# Mutating an antibody Fv against an AbrB/MazE/SpoVT family protein

The target was a bacterial AbrB/MazE/SpoVT family DNA-binding domain-containing protein.

Target sequence: MSRDKVTIFKQYPLKEGQKIRLIGGKRGGDWLVIGVDEKKARLKCPISGVEVEWDRFFSFTEELEDEEWPLKE

Starting Fv (numbered sequentially per chain; residues not marked VH or VL are the target's): VH: EVKLEESGGGLVQPGGSMKLSCVASGITISFLDMSWVRQSPEKGLEWVAEIRPKYRNYATHYAASVKGRFTISRDDSKSSVYLQMNNLRPEDTGIYYCTTLGQEDGAFDYWGQGTSLTVSS VL: DIVLTQSPASLAVSLGQRATISCRASESVELFGTNYLNWFQQRPGQPPKLLIYAASRLQSGVPARFSGSGSGTDFSLNIHPMEEDDTAMYFCQQDEDYPLTFGGGTKLEIK

In silico complex, binder last:
């Protein structure tokens, strides 16, 4: 069988100035990215001024069916 | 000096009602999440209710054990938080603390000295 | 609900030695790399006092002999060296999601 199940990992960086909305949870709501470094982002609630420091990169996964693995060349 | 001062506890029979008050001084609470936490020898520390500030639409959250019986409220102009407790049960017995527990950034740690509630026939 | 299980329930430690208290969460308390797990100290007759927030950050005014570590679901509070004033109850607490929950507590005393 040349068919394999492959998990795709994707990373998306937060960028300074980005406006995000988190859905649900205690820290749900709108956050402005006010600074980034190599690994971390600082975010600020635009209304209260509350600041948090979170990972800069979000990792998402997707299952692909029927993929060639490993890729050749 | 920051102070949270609870009042309104006492002895009440099962099925009764009680209203607790918390007055803050030396700190502005209008941007803070405010909670009630209770403590008993049998159950330890138990978060009871939270009321969020205006910028979070005064949203309220309750522990399952008190939902529908307790109502948290606030009056920021009086620096006050309240807990209305109805249909009280013996398992509601304990010391009730007013606290700034659970801030989004974790920066604030203020607790009152607590007020005692005893629910007993 | 995120259930926090502390161990041991009781611990006796000699002066100057290391005390280690564990807290295990039934679900991850991590949000975007931050672990919303806190440690409180409660002396008899007093309200709880915050020692450690975000799993490992020392609260202002807390001695450096307190430290926290862990991520996801497994966390520890360390006290080294143990001092007489450290005799107290210790609680872990999470505020990642509602309901906010506490561990069952650990009684720490001088051996």
């Amino acid at each position: 069988m040349s068919r394999d199940k492959v998990t795709i990992f994707k990373q998306y960086p937060l960028k300074e100035g980005q406006k995000i909305r988190l859905i649900g949870g205690k820290r749900g709501g709108d956050w402005l990215v006010i600074g980034v470094d190599e690994k971390k982002a600082r975010l600020k609630c635009p209304i209260s001024g509350v600041e948090v420091e979170w990972d800069r990169f979000f990792s998402f996964t997707e299952e692909l069916e029927d993929e060639e693995w490993p890729l050749k060349e | 000096e920051v102070k949270l001062e609870e009042s309104g506890g006492g002895l009440v029979q099962p099925g009764g009602s009680m209203k607790l008050s918390c007055v803050a001084s030396g700190i502005t609470i209008s941007f803070l999440d405010m909670s009630w936490v209770r403590q008993s020898p049998e159950k330890g520390l138990e978060w009871v209710a939270e009321i969020r500030p205006k910028y979070r639409n005064y949203a309220t959250h309750y522990a399952a054990s008190v939902k529908g019986r307790f109502t948290i409220s606030r009056d920021d102009s009086k620096s006050s938080v309240y807990l209305q407790m109805n249909n009280l049960r013996p398992e509601d017995t304990g010391i009730y603390y007013c606290t700034t527990l659970g801030q989004e950034d974790g920066a604030f740690d203020y607790w009152g000295q607590g007020t005692s509630l005893t629910v007993s026939s | 609900d995120i259930v926090l299980t502390q161990s041991p329930a009781s611990l006796a430690v000699s002066l100057g030695q290391r005390a280690t208290i564990s807290c295990r969460a039934s679900e991850s308390v991590e949000l975007f790399g931050t672990n919303y797990l806190n440690w409180f100290q409660q002396r008899p007759g007093q309200p709880p006092k915050l020692l450690i927030y975000a799993a490992s950050r020392l609260q202002s005014g807390v001695p450096a002999r307190f430290s926290g570590s862990g991520s996801g679901t497994d966390f520890s509070l360390n006290i080294h060296p143990m001092e007489e004033d450290d005799t107290a109850m210790y609680f872990c607490q999470q505020d990642e999601d509602y309901p906010l929950t506490f561990g069952g507590g650990t009684k720490l005393e001088i051996k």

All structures and binding effects were computed, and none was tested experimentally.

## VH F31Y, Y55F, Q103K and VL R57K

This variant was predicted to bind better than the starting design. VH Tyr31 added Ile47 to its Ser48 contact, VH Phe55 stayed against Cys45, Ile47 and Ser48, and VL Lys57 formed a salt bridge with Glu53. These gains may have outweighed the lost backbone hydrogen bond from VH 103 to Arg27 and the lost salt bridges from VH Asp33 and VH Glu50 to Lys26. The variant became the reference.

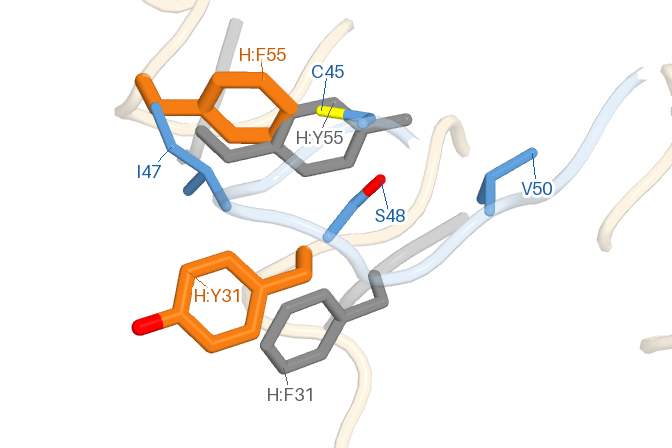
VH Y55F and F31Y, old side chains gray and new ones orange, with target Cys45, Ile47, Ser48 and Val50 in blue. Here and below, any dashes link polar atoms that lie close in one sampled model; the text counts only contacts that most of the models share.

## VH E104S and VL G33Y, Y98W

Against the reference, these mutations were predicted to give a poorer binder. VH Glu104 had paired with Lys26 and Arg27 and rested on Val50 and Val52, whereas the short, neutral serine only hydrogen-bonded to Arg27. VL Tyr33 traded a backbone bond to Lys40 for contact with Asp55, and VL Trp98 added Gly25. None was kept.

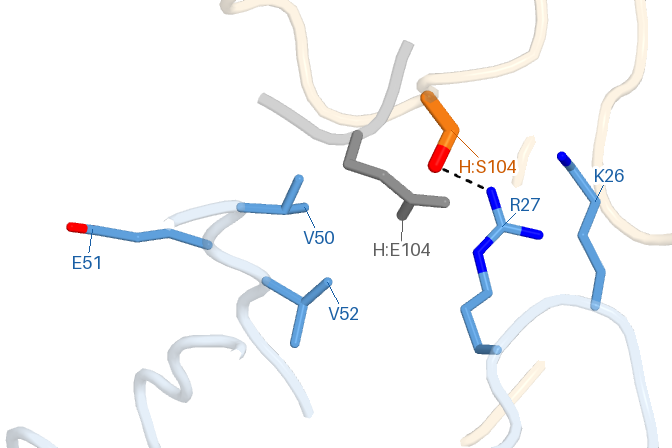
VH E104S with target Lys26, Arg27, Val50 and Val52.

## VH L101V, D105N, F108M

Modeling classed this variant as affinity-enhancing, and it became the reference. The new residues made almost no target contact, but VH Lys103 now lay against Gly49 and bonded backbone to backbone with Glu51, while VH Glu104 released Arg27 and Val50. The benefit may have come from a reshaped CDR-H3.

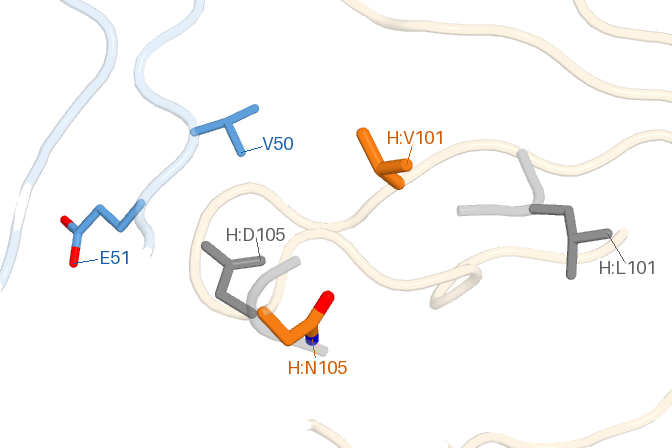
VH D105N and L101V with target Val50 and Glu51.

## VH F55N and VL Y36A, K57H, L100I

The computed result was much weaker binding, so the reference stayed. No reliable complex emerged. Plausible causes included removing the VH Phe55 ring, the VL Lys57 salt bridge, and VL Tyr36, which had lain against Arg27 and hydrogen-bonded to Trp54.

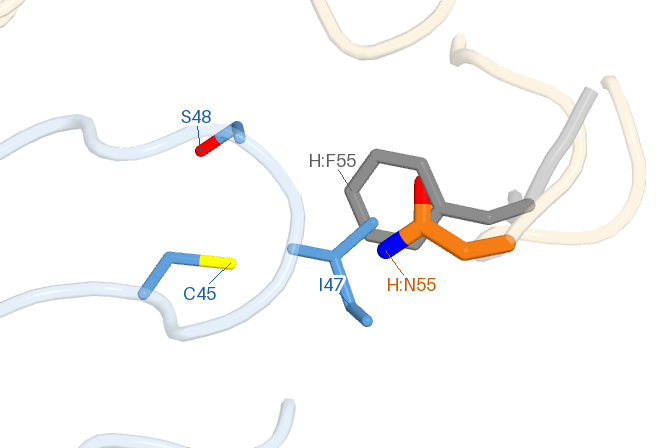
VH F55N with target Cys45, Ile47 and Ser48.

## VH L32W and VL G33N, Y36E

This variant was expected to bind far more poorly and was dropped. Its placement was too uncertain to read contacts from. Glutamate might seem a natural partner for Arg27, but it sacrificed the VL Tyr36 ring, one possible cause.

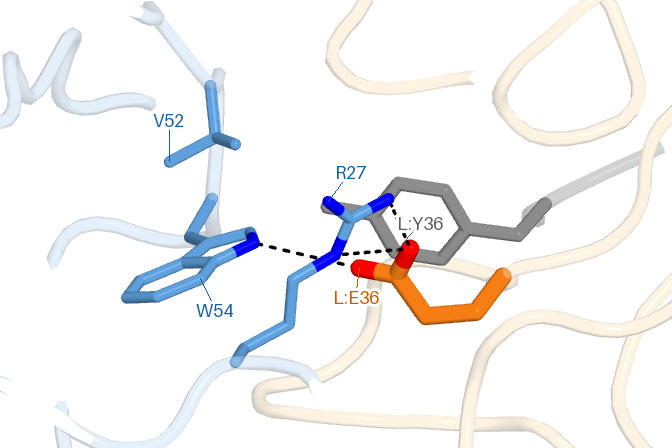
VL Y36E with target Arg27, Val52 and Trp54.

## VH F55L and VL F32W, D95N

Relative to the reference, this set was predicted to weaken binding greatly and was discarded. VL Trp32 preserved the phenylalanine's contacts, but neutral VL Asn95 lost the salt bridge to Arg27. VH Leu55 held only Ile47, and VH Tyr31 came off Ile47 and Ser48, suggesting damage at both sites.

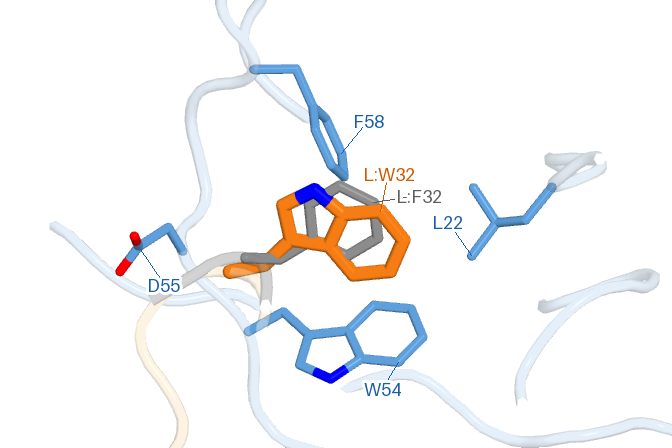
VL F32W with target Leu22, Trp54, Asp55 and Phe58.

## VH G106D and VL T34A, Y98M

The prediction here was affinity-neutral, and the reference stood. VH Asp106 gained a salt bridge to Arg27 and packing against Val50 and Val52, while VL Met98 still touched Lys26. Lost hydrogen bonds, from VL Thr34 to Glu53 and VL Glu96 to Arg27, may have offset the gain.

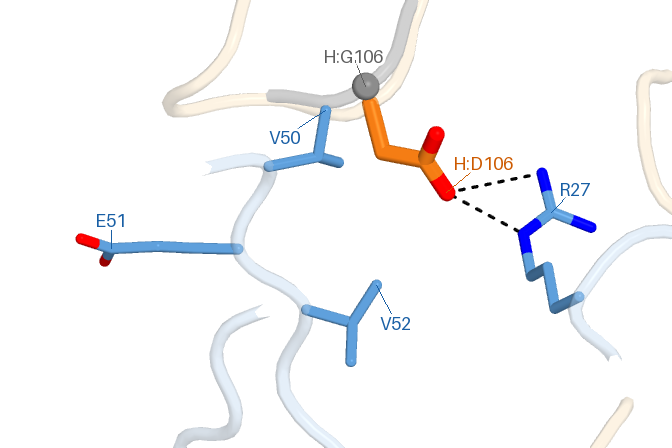
VH G106D with target Arg27, Val50 and Val52.

## VH E50D, F55Y and VL G33L, D95E

Computed binding fell sharply, and nothing was carried forward. VL Glu95 lost the Arg27 salt bridge despite keeping its charge, suggesting that side-chain length mattered. VH Tyr55 lost Ser48, while VL Leu33 kept the Lys40 bond and added Asp55.

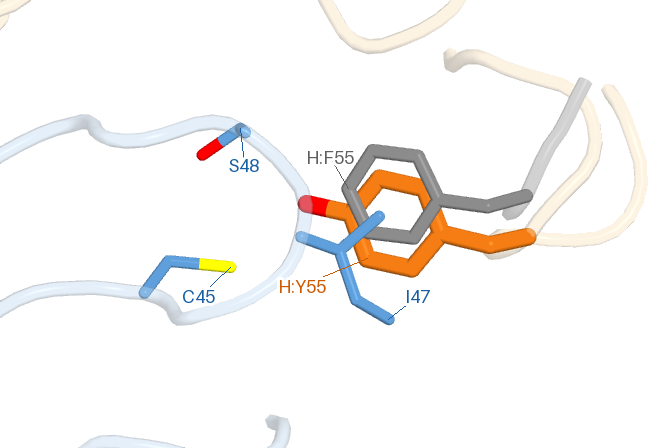
VH F55Y with target Cys45, Ile47 and Ser48.

## VH Y31R, E104D and VL D97G

This variant was modeled as on par with the reference and was not adopted. VH Arg31 exchanged Ser48 packing for a hydrogen bond to the Ile47 backbone. The other positions had only grazed the target, though VH Asp104 now sat near the similarly charged Glu51.

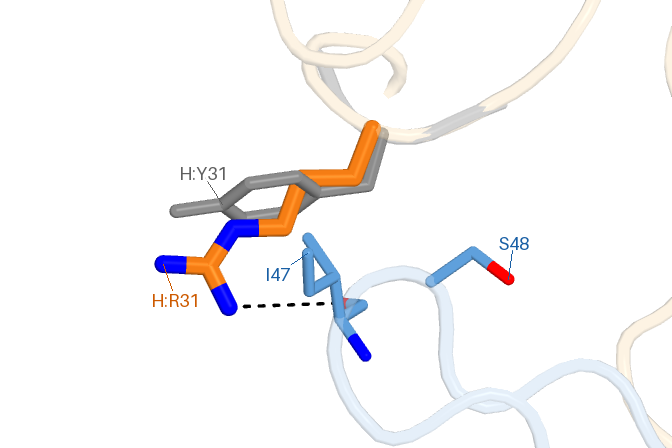
VH Y31R with target Ile47 and Ser48.

## VH R56Y, G106M and VL F32I

These mutations were predicted to leave a poorer binder and were set aside. VH Met106 packed widely, on Lys26, Arg27, Trp31 and Val50. However, VH Tyr56 lost arginine's bond to Gly28, VH Phe55 slipped off Cys45 and Ser48, and VL Ile32 left Leu22. The extra packing apparently did not compensate.

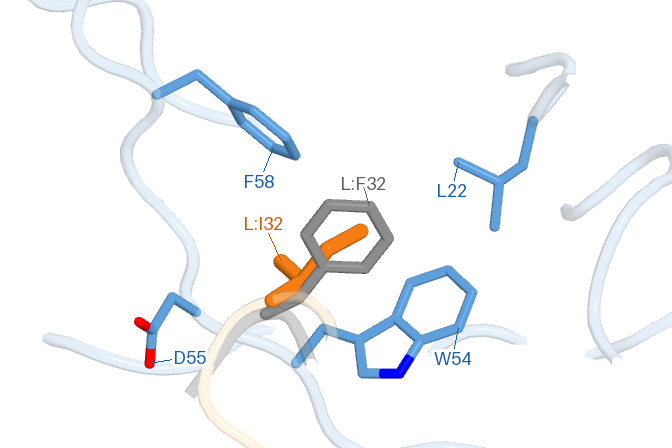
VL F32I with target Leu22, Trp54, Asp55 and Phe58.

## VH K103W and VL F32Y, T34A

Modeling classed this set as affinity-reducing, so the reference remained. VL Tyr32 retained the old contacts. Likelier costs were VH Trp103 losing Val50 and VL Ala34 lacking the hydroxyl that had bonded to the Glu53 backbone.

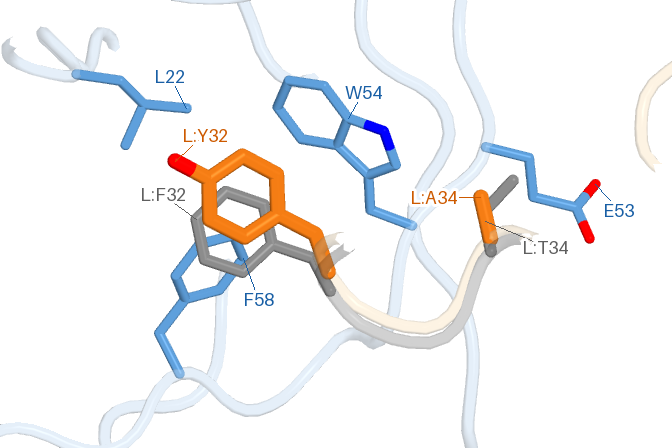
VL F32Y and T34A with target Leu22, Glu53, Trp54 and Phe58.

## VH F55H, K103E and VL E96D

The calculation gave weaker binding, and the variant was dropped. The more polar VH His55 touched only Ile47, VH Glu103 lost Val50, and VL Asp96 lost the backbone bond to Arg27. Any of these could have contributed.

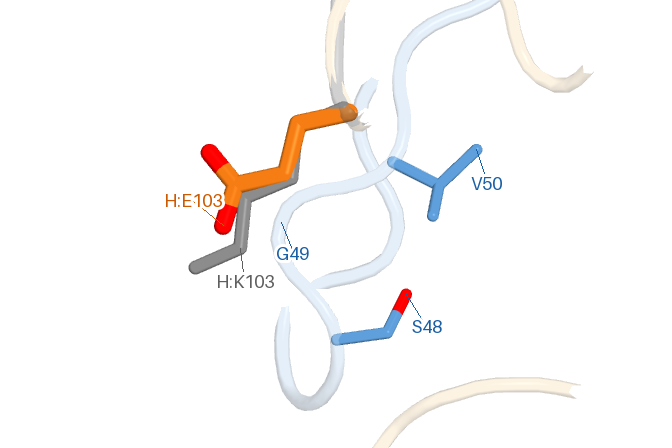
VH K103E with target Ser48, Gly49 and Val50.

## VL L31Y, F32I, N35S

This variant was predicted to bind better and became the reference. VL Tyr31 kept leucine's contact with Arg27 and also reached Trp54, a plausible benefit of the broader ring. VL Ile32 gave up Leu22 but held Trp54, Phe58 and the backbone bond with Asp55, while VL Ser35 made no lasting contact. VL F32I had also appeared in a poorer variant, so its own effect remained unresolved.

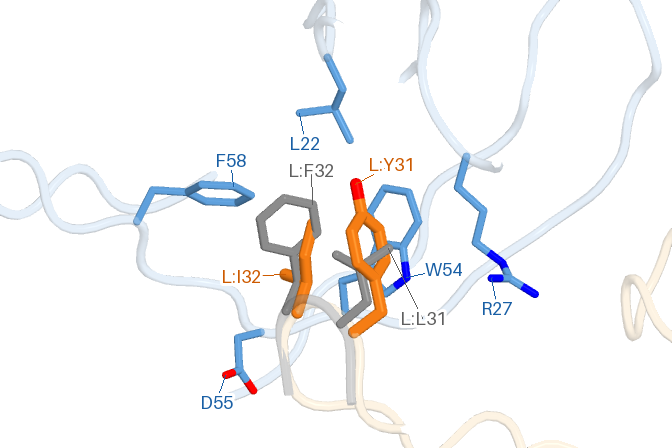
VL F32I and L31Y with target Leu22, Arg27, Trp54 and Phe58.

## VH K103R and VL Y31K, E96V, Y98R

Against the new reference, this set was expected to bind far worse and was discarded. It yielded no dependable binding geometry. The replaced tyrosines had rested on Arg27 and Lys26, so positive side chains there may have turned packing into repulsion.

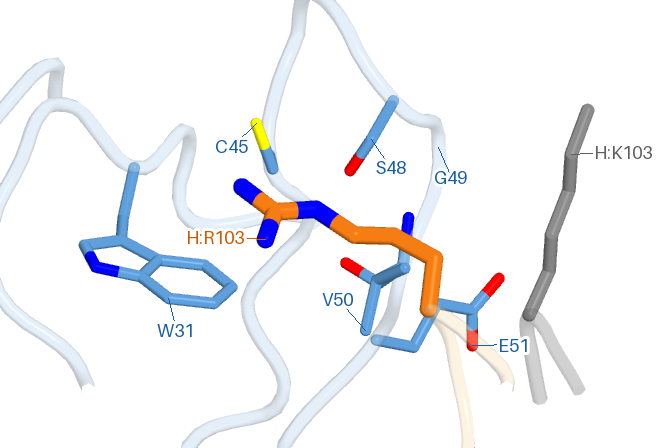
VH K103R overlaid on the reference pose, with target Trp31, Gly49, Val50 and Glu51.

## VH Y31H, L32R, E104I and VL Y31W

The predicted effect was affinity-reducing, and the reference held. VH His31 added a bond to the Ile47 backbone, and VH Ile104 met Glu51. VL Trp31 kept Trp54 but lost Arg27, and VL Lys57 lost its packing against Glu53, possibly explaining the decline.

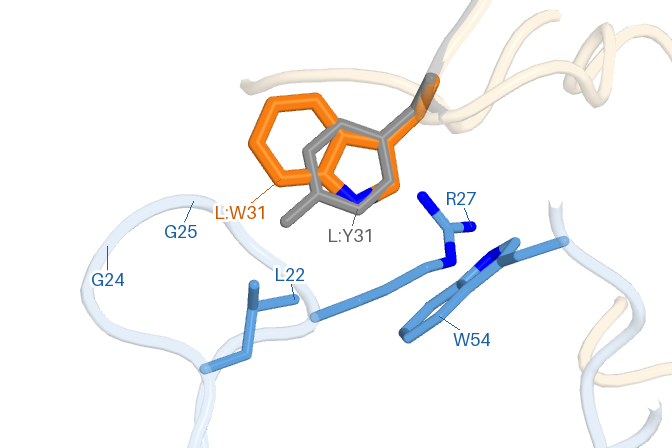
VL Y31W with target Leu22, Arg27 and Trp54.

## VH K103N and VL I32L, G33Y, D95S

Computed binding was much weaker, and none was kept. VL Leu32 matched isoleucine's contacts, but VL Ser95 lost the Arg27 salt bridge. Backbone bonds from VL 33 to Lys40 and VH 103 to Glu51 also disappeared. Restored salt bridges to Lys26 evidently could not rescue the variant.

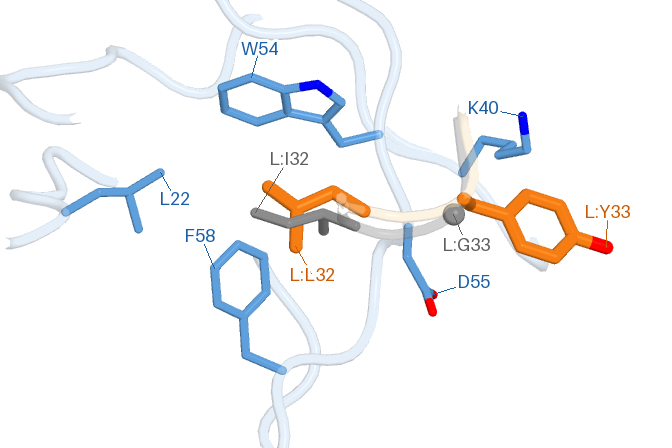
VL I32L and G33Y with target Lys40, Trp54, Asp55 and Phe58.

## VH Y31H, R56Y and VL Y31G, D95S

This variant was modeled as a far poorer binder and was dropped. No trustworthy complex was obtained, but removing both the VL Tyr31 ring and the VL Asp95 charge probably left Arg27 poorly supported.

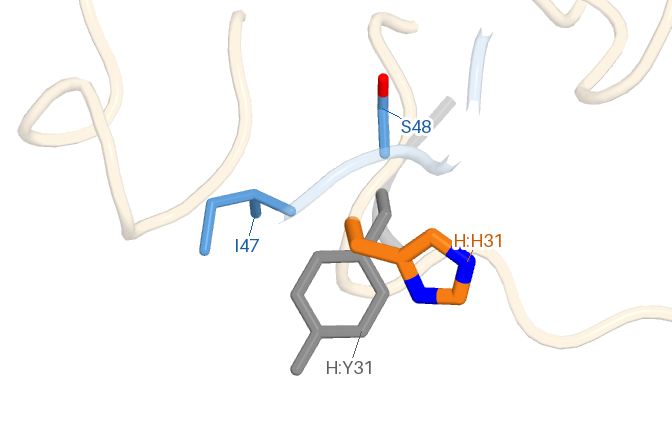
VH Y31H with target Ile47 and Ser48.

## VH G106A and VL T34D, Y36D

Compared with the reference, these mutations were predicted to weaken binding greatly and were not retained. VL Asp36 gained a salt bridge to Arg27 but lost tyrosine's packing and its Trp54 hydrogen bond. VL Asp34 lost the Glu53 bond, and VL Glu96 released Arg27. The new charge pair apparently could not replace that network.

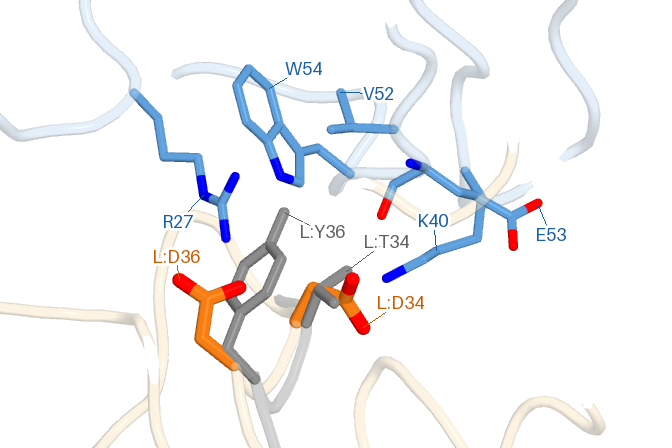
VL Y36D and T34D with target Arg27, Glu53 and Trp54.

## The final design and what the target favored

The best design came from the VL L31Y, F32I, N35S variant, which also carried VL R57K and VH F31Y, Y55F, L101V, Q103K, D105N and F108M. It was predicted to bind far better than the start, with a confidently modeled interface.

Final sequence: VH: EVKLEESGGGLVQPGGSMKLSCVASGITISYLDMSWVRQSPEKGLEWVAEIRPKFRNYATHYAASVKGRFTISRDDSKSSVYLQMNNLRPEDTGIYYCTTVGKENGAMDYWGQGTSLTVSS VL: DIVLTQSPASLAVSLGQRATISCRASESVEYIGTSYLNWFQQRPGQPPKLLIYAASKLQSGVPARFSGSGSGTDFSLNIHPMEEDDTAMYFCQQDEDYPLTFGGGTKLEIK

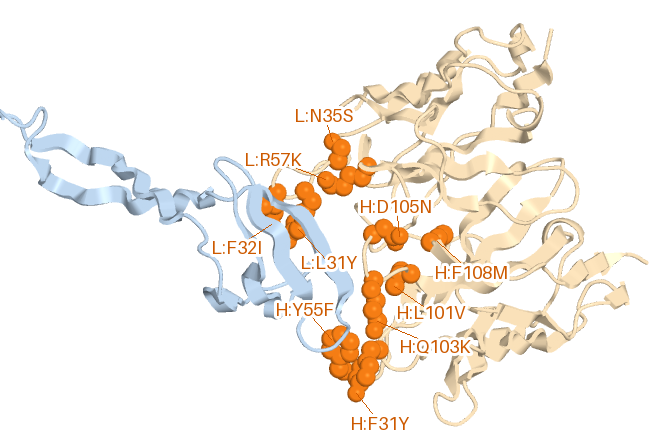
The final complex, target pale blue and binder pale orange, with mutated side chains as orange spheres.

Because mutations always came in groups, preferences at single positions were inferences. The predictions favored surrounding Arg27 and Trp54 with VL Tyr31 and VL Tyr36, with VL Asp95 supplying the countercharge. Every variant replacing VL Tyr36 or VL Asp95 fared far worse.

They also favored a hydrophobic side chain at VL 32 against Trp54 and Phe58, and phenylalanine at VH 55 across Cys45, Ile47 and Ser48, assisted by VH Tyr31. Along the target's strands, the preferred design used backbone bonds from VH Lys103 to Glu51 and VL Gly33 to Lys40, and met Glu53 with the VL Thr34 hydroxyl and VL Lys57 charge.

The predictions argued against placing positive side chains beside Lys26 and Arg27, enlarging VL Gly33, or giving up aromatic packing and established hydrogen bonds for extra salt bridges.